Engineer: A tryptophan sits in a loop between helices at this site on bacterial serine acetyltransferase, an enzyme of cysteine biosynthesis.

The target sequence is: MRLHSPELLWQWSRDLLRRGWKLPARIVKTVNFTLHKCLLPAEAEVGEGVILEHYALGIVMHPQVRIGKRCRIYHHVTLAAETWIGSPHFITLEDDVTIGAHCIVVARPNTPLTVGQKSVLGAGSVLTKSIPPFEIWAGNPARKIGNVSHPS

Our starting design, a 91-residue minibinder, is: GKDDEKVEKIIEGVAKVIIRVVRKKIKKDKKKGGKDDEDKKELKKALKELEKEVKKLEKKAKKDPKDKKIKELIEVLKILIEILKAIIKKL

A model of the two together, with the target as the first chain:
């Protein structure tokens, strides 16, 4: 993990916030925005091995986001939840999810949205509904276009 | 305790400098860059203050190696030191 990468700065901001260091967490988030042009919330839950492609350029996320292990999120992805911080409503990316470049994931007001494990959202898509595991979705609005090959 | 309170005040002072310089940099990127040397000096002063405080806390941690609060304070300050170094390098 590179020093001052968007992933490392995001991790620091989350660690600081969990320890109750709100102002330092906000500073790290602001620096991440200044250096990499990404808005990554310290409130998010993020699993190990998450990759933000192309230095997270243009990625914007609402604080009510949960990201599983080994997810890959490309540049210019928006994860927009229409809810408040501390609500039970999350955008959840389960383990091994891929979100292609320039996708917009928009949860309906006060409604959770889950992208199931190993599913793929194709570049340029607008997603407003949950995706079951092992599926490939694309388009605006996004719809199922195939299945991810499941290990046999 | 007294160490927590001192560290929080130092963090607030450093935060004011970082936020002011970062916001000033954003405005100057829209017009033109100027006085980057003065901003570097302010950031370097903040960096030296943080490094001094880390040294003091490291000495206290040696005297009480099981004090997890002192270790946590050191970790927070070291993150801010890395942030300051990154900002200074970019200026």
């Amino acid at each position: 993990m590179r020093l001052h990468s968007p992933e490392l700065l995001w991790q620091w901001s989350r660690d600081l916030l969990r320890r109750g260091w709100k102002l330092p967490a906000r500073i790290v988030k602001t620096v991440n925005f200044t250096l990499h042009k990404c808005l990554l919330p310290a409130e998010a839950e993020v699993g190990e091995g998450v990759i933000l492609e192309h230095y997270a350029l243009g990625i914007v996320m609402h604080p009510q986001v949960r990201i599983g292990k080994r997810c890959r999120i490309y540049h210019h992805v928006t994860l927009a939840a229409e809810t408040w911080i501390g609500s039970p409503h999350f955008i959840t990316l389960e383990d091994d999810v891929t979100i292609g470049a320039h996708c917009i994931v928009v949860a309906r007001p006060n409604t959770p949205l889950t992208v199931g494990q190993k599913s793929v959202l194709g570049a340029g898509s607008v997603l407003t509904k949950s995706i079951p595991p092992f599926e490939i979705w694309a388009g605006n609005p996004a719809r199922k276009i195939g299945n991810v090959s499941h290990p046999s | 305790g007294k160490d927590d309170e001192k560290v929080e005040k130092i963090i607030e002072g450093v935060a004011k400098v970082i936020i002011r310089v970062v916001r000033k940099k954003i405005k100057k990127d829209k017009k033109k860059g100027g006085k980057d040397d003065e901003d570097k000096k302010e950031l370097k002063k903040a960096l030296k203050e943080l490094e001094k405080e880390v040294k003091k806390l490291e000495k206290k941690a040696k005297k009480d190696p099981k004090d997890k609060k002192i270790k946590e304070l050191i970790e927070v300050l070291k993150i801010l030191i890395e942030i300051l170094k990154a900002i200074i390098k970019k200026l």

Analyst: Every structure and outcome here comes from computational prediction of the interface, with nothing measured. Each step is compared with the parent, meaning the best design so far.

Engineer: Is I83M, in the binder's third helix, expected to increase affinity for the target?

Analyst: No, a decrease is expected. Methionine replaces a branched hydrophobic side chain with a longer, more flexible one. Neither version can be placed reliably on the target, so there are no contacts to explain the drop. I83 stays.

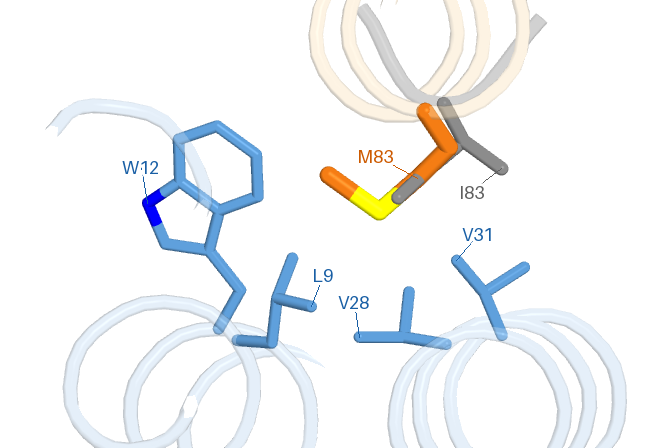
Binder mutation I83M, with the old side chain in gray, the new one in orange, and target L9, W12, V28 and V31 in blue. The close-ups each come from a single predicted structure, whose polar contacts are dashed; a bond that most other predictions lack is treated as absent in the text.

Engineer: Does K89A, further along that helix, hurt or help binding?

Analyst: Neither, by the prediction. It removes a long, positively charged side chain, and the binder's position is uncertain both before and after. The mutation is not kept.

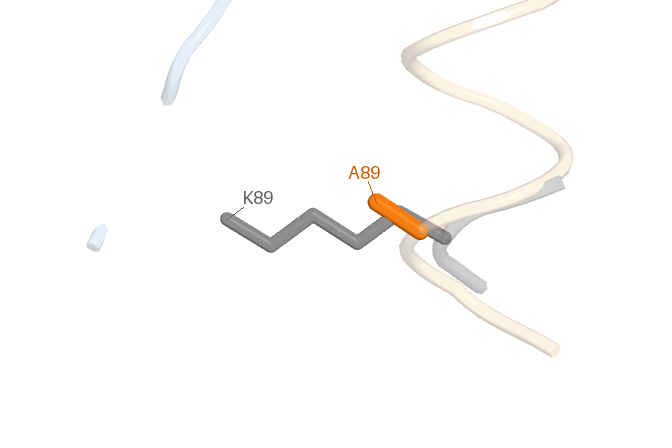
Binder mutation K89A, with no target residue near enough to draw.

Engineer: With V22Q in the first helix, would you call the binder stronger or weaker?

Analyst: Weaker, as modelled. A small hydrophobic residue becomes a longer polar one, but with no dependable binding geometry for either, the cause is unclear. The starting design remains the parent.

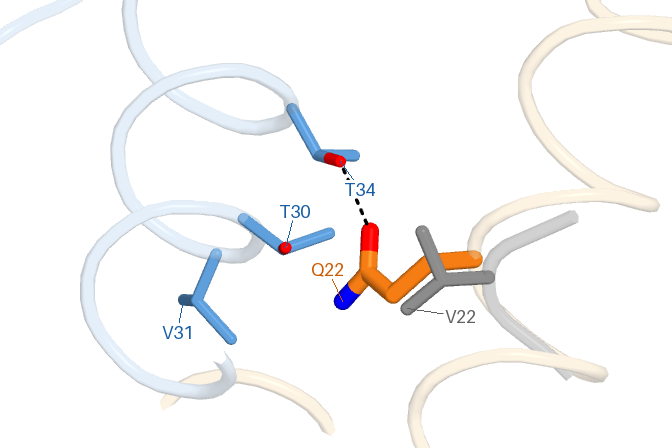
Binder mutation V22Q with target T30, V31 and T34.

Engineer: Is E75Y, in the third helix, expected to raise affinity?

Analyst: Yes, a large increase is expected. Where the parent has no settled placement, this design has one, with binder Y75 hydrogen bonding to target D15 and lying against both D15 and R19. Glutamate may be repelled by the aspartate, whereas tyrosine can donate a hydrogen bond to it and offer a flat ring to the arginine. The E75Y design becomes the parent.

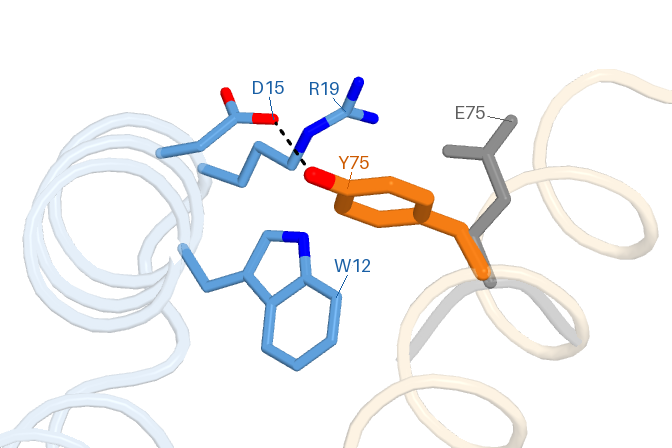
Binder mutation E75Y with target W12, D15 and R19.

Engineer: Tell me whether Y75F hurts or helps.

Analyst: It hurts predicted binding badly. Phenylalanine still rests against target D15 and R19, but it lacks the hydroxyl and loses the hydrogen bond to D15. Since that group is the only chemical difference, the bond probably supplies much of tyrosine's advantage. Y75 stays.

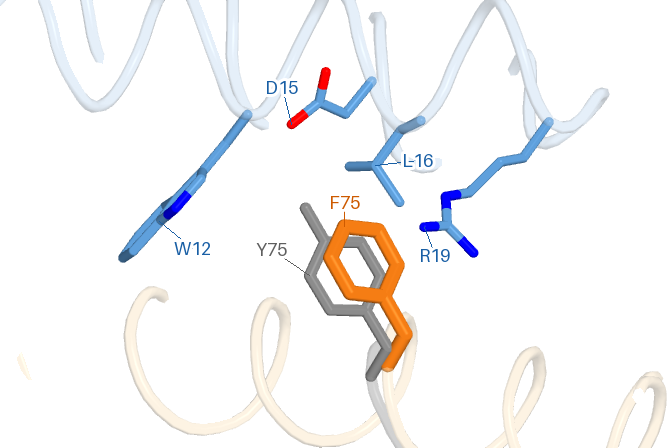
Binder mutation Y75F with target W12, D15, L16 and R19.

Engineer: Would Y75N give a stronger or weaker binder?

Analyst: Much weaker, in the prediction. The contacts with target D15 and R19 give way to an uncertain placement of the whole binder. Asparagine can donate hydrogen bonds too, so polarity alone seems insufficient, and tyrosine's reach and ring surface likely matter as well. The parent is unchanged.

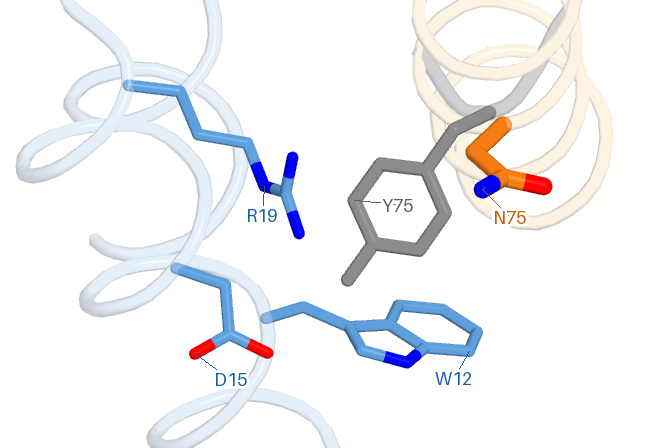
Binder mutation Y75N with target W12, D15 and R19.

Engineer: Should we expect higher affinity from E12K, in the binder's first helix?

Analyst: Yes, a large gain is predicted. The residue itself only grazes target L23, whether it is glutamate or lysine. The contacts change elsewhere: binder I11 and V76 both come to rest on target P24, while binder I19 leaves target I27. Reversing the charge may shift how the helices sit, though the lysine's own contact doesn't explain the gain. The new parent carries E12K+E75Y.

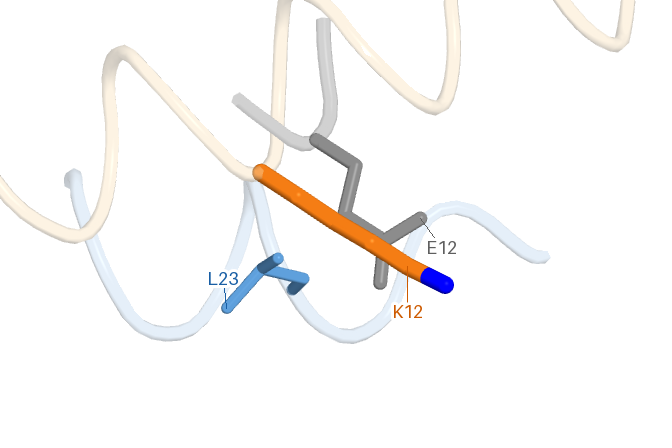
Binder mutation E12K with target L23.

Engineer: Does D67N, in a binder loop, help or hurt?

Analyst: Neither; computed binding is about the same. Aspartate and asparagine both lack any lasting contact with the target, which may be why removing this charge matters so little. The parent keeps D67.

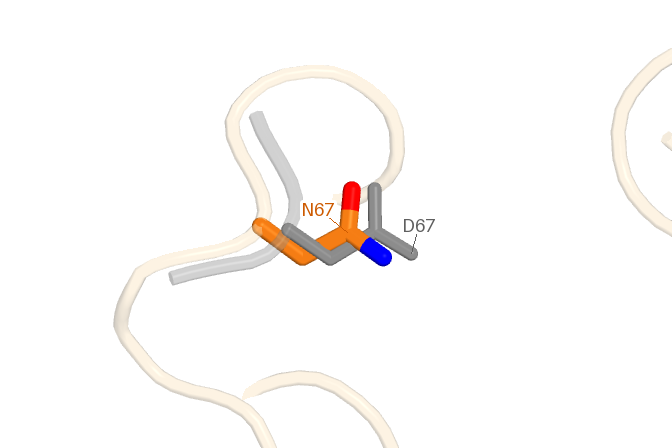
Binder mutation D67N, with no target residue close enough to show.

Engineer: If I83F is made in the third helix, is the result stronger or weaker?

Analyst: Far weaker, as predicted. In the parent, I83 nestles against target V28 and V31, and with phenylalanine the binder no longer docks reliably. Both side chains are hydrophobic, so shape is the likely problem, with the ring too bulky for the space beside those valines. I83 stays.

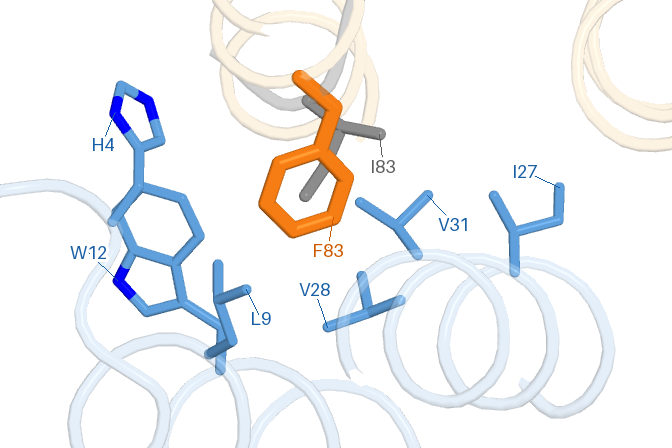
Binder mutation I83F with target H4, L9, W12, I27, V28 and V31.

Engineer: Now that the parent has K12, is Y75F expected to increase affinity?

Analyst: No, a large decrease is expected again. Phenylalanine keeps its contact with target R19, but this time it loses the packing against target D15 along with the hydrogen bond. The hydroxyl appears important in both backgrounds, and tyrosine is retained.

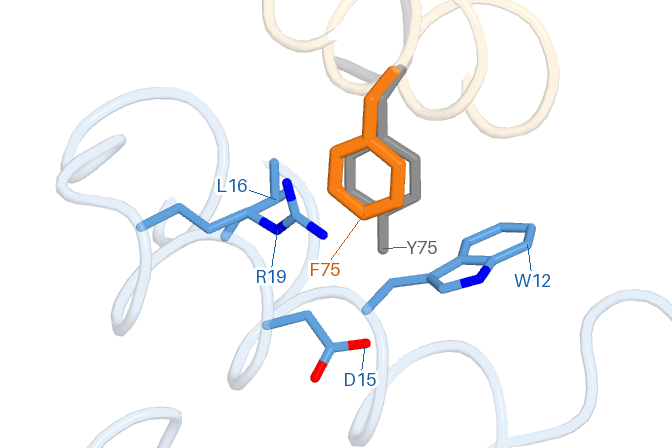
Binder mutation Y75F on the K12 parent, with target W12, D15, L16 and R19.

Engineer: Say whether Y75M hurts or helps.

Analyst: It hurts modelled binding severely. Methionine also reaches target R19 while giving up target D15. Its side chain has no hydrogen bond donor, which supports the idea that covering the arginine is not enough without engaging the aspartate. Y75 stays.

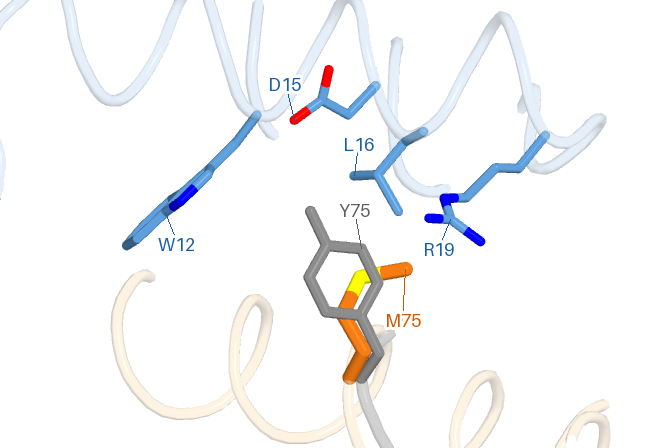
Binder mutation Y75M with target W12, D15, L16 and R19.

Engineer: Would you call the binder stronger or weaker with E8A in its first helix?

Analyst: Neither; it is predicted to be comparable to the parent. Glutamate only brushes target W21, the loop tryptophan, and alanine makes no consistent contact. That glancing touch seems to contribute little. The mutation is not carried forward.

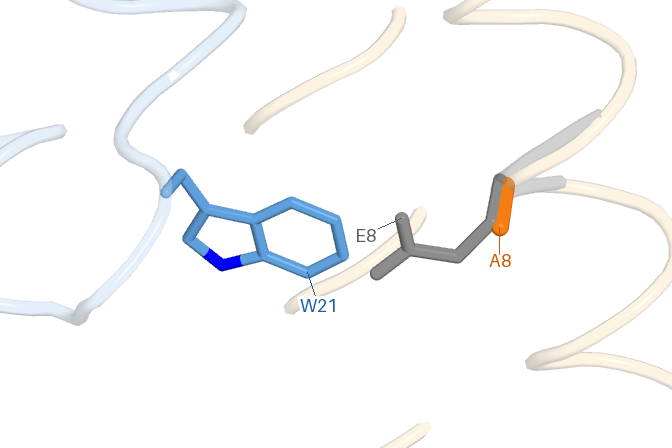
Binder mutation E8A with target W21.

Engineer: Is V76A, in the third helix, expected to improve affinity?

Analyst: No, a steep drop is expected. Binder V76 fits against target L16, W21 and P24, and the alanine version has no trustworthy placement. Trimming the valine probably leaves a gap among those nonpolar side chains, so the contact here seems much more important than the one binder E8 makes with the same tryptophan. V76 stays.

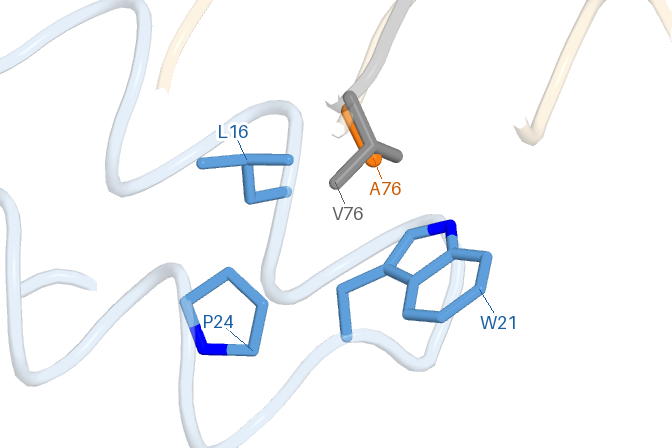
Binder mutation V76A with target L16, W21 and P24.

Engineer: Does A15S, in the binder's first helix, hurt or help?

Analyst: It hurts, according to the prediction. Alanine lies against target L23 and I27, while serine keeps only L23. Binder I11 and V76 also lose target P24, and binder E82 loses a backbone hydrogen bond with target H4. Binder I19 regains target I27, but binder R23 ends up near the similarly charged target R26. A hydroxyl may sit poorly on this hydrophobic patch and nudge the whole binder. A15 stays.

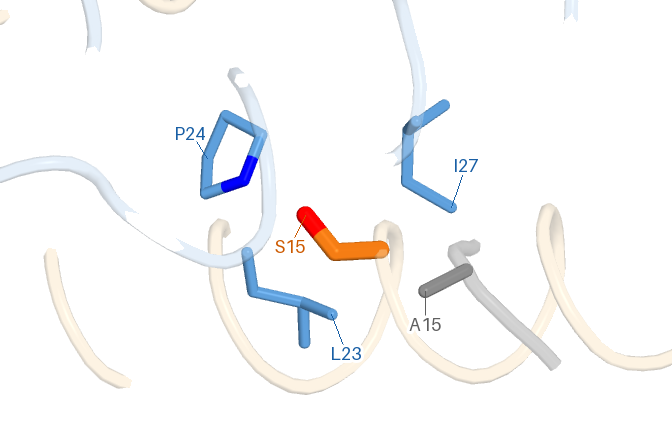
Binder mutation A15S with target L23, P24 and I27.

Engineer: Would I79A, in the third helix, make a stronger or weaker binder?

Analyst: A much weaker one is predicted. Binder I79 presses against target W12 and L16, and with alanine the binding arrangement becomes uncertain. A methyl group is presumably too short to cover those large hydrophobic residues. The parent keeps I79.

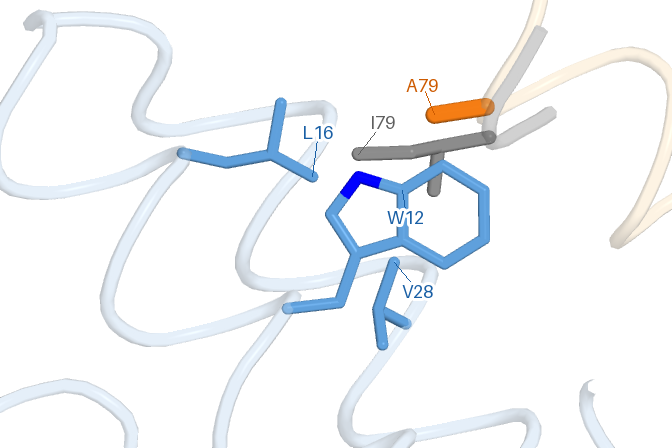
Binder mutation I79A with target W12, L16 and V28.

Engineer: Is an increase in affinity expected from E82F, on the same helix?

Analyst: No, a large decrease is expected. Binder E82 hydrogen bonds with target H4, including a bond involving the backbone, and leans on target W12. Phenylalanine touches target L3, H4 and W12, and binder I11 picks up target L23, but the hydrogen bonding to H4 is gone. The extra packing apparently cannot replace it. E82 stays.

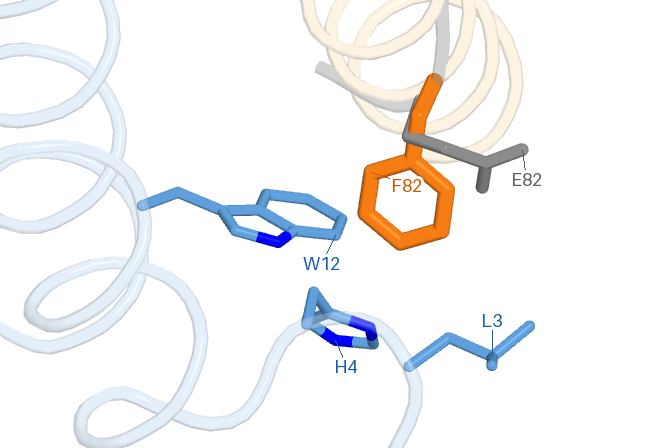
Binder mutation E82F with target L3, H4 and W12.

Engineer: Which design comes out best overall?

Analyst: The one carrying E12K+E75Y. It is predicted to bind far better than the start, and its interface is modelled with confidence.

Its sequence is: GKDDEKVEKIIKGVAKVIIRVVRKKIKKDKKKGGKDDEDKKELKKALKELEKEVKKLEKKAKKDPKDKKIKELIYVLKILIEILKAIIKKL

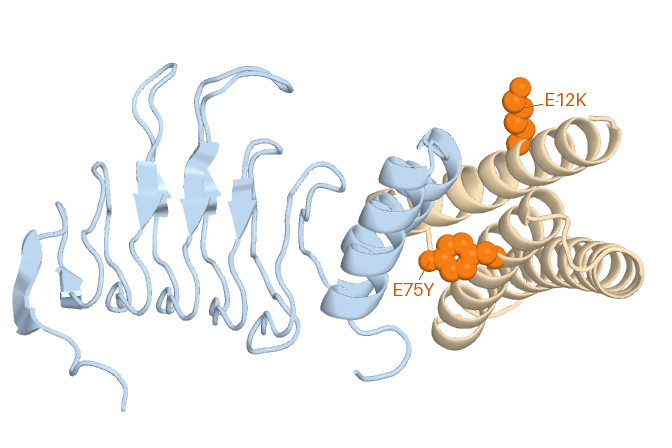
The whole final complex, with the target in pale blue, the binder in pale orange, and the side chains changed by E12K+E75Y as orange spheres.

Engineer: What does this target want from a binder?

Analyst: The predictions favor a closely fitted hydrophobic face with specific polar contacts at its edges, mostly on the binder's third helix. There, V76 meets target L16, W21 and P24, I79 meets target W12 and L16, and I83 meets target V28 and V31. Branched aliphatic side chains suit these positions. Beside them, the favored residues are tyrosine at binder position 75, to bond with target D15 and cover R19, and glutamate at binder position 82, to bond with target H4.

On the binder's first helix, they favor small, nonpolar A15 against target L23 and I27, and lysine over glutamate at position 12, apparently through an indirect effect. The final model also has binder E72 forming a salt bridge with target R19 and a hydrogen bond with target W21, though no step tests its contribution.

The predictions argue against shrinking binder V76 or I79 to alanine, putting a bulky ring in place of I83, or making A15 polar. They also disfavor trading the hydrogen bonds of binder Y75 or E82 for hydrophobic contact alone.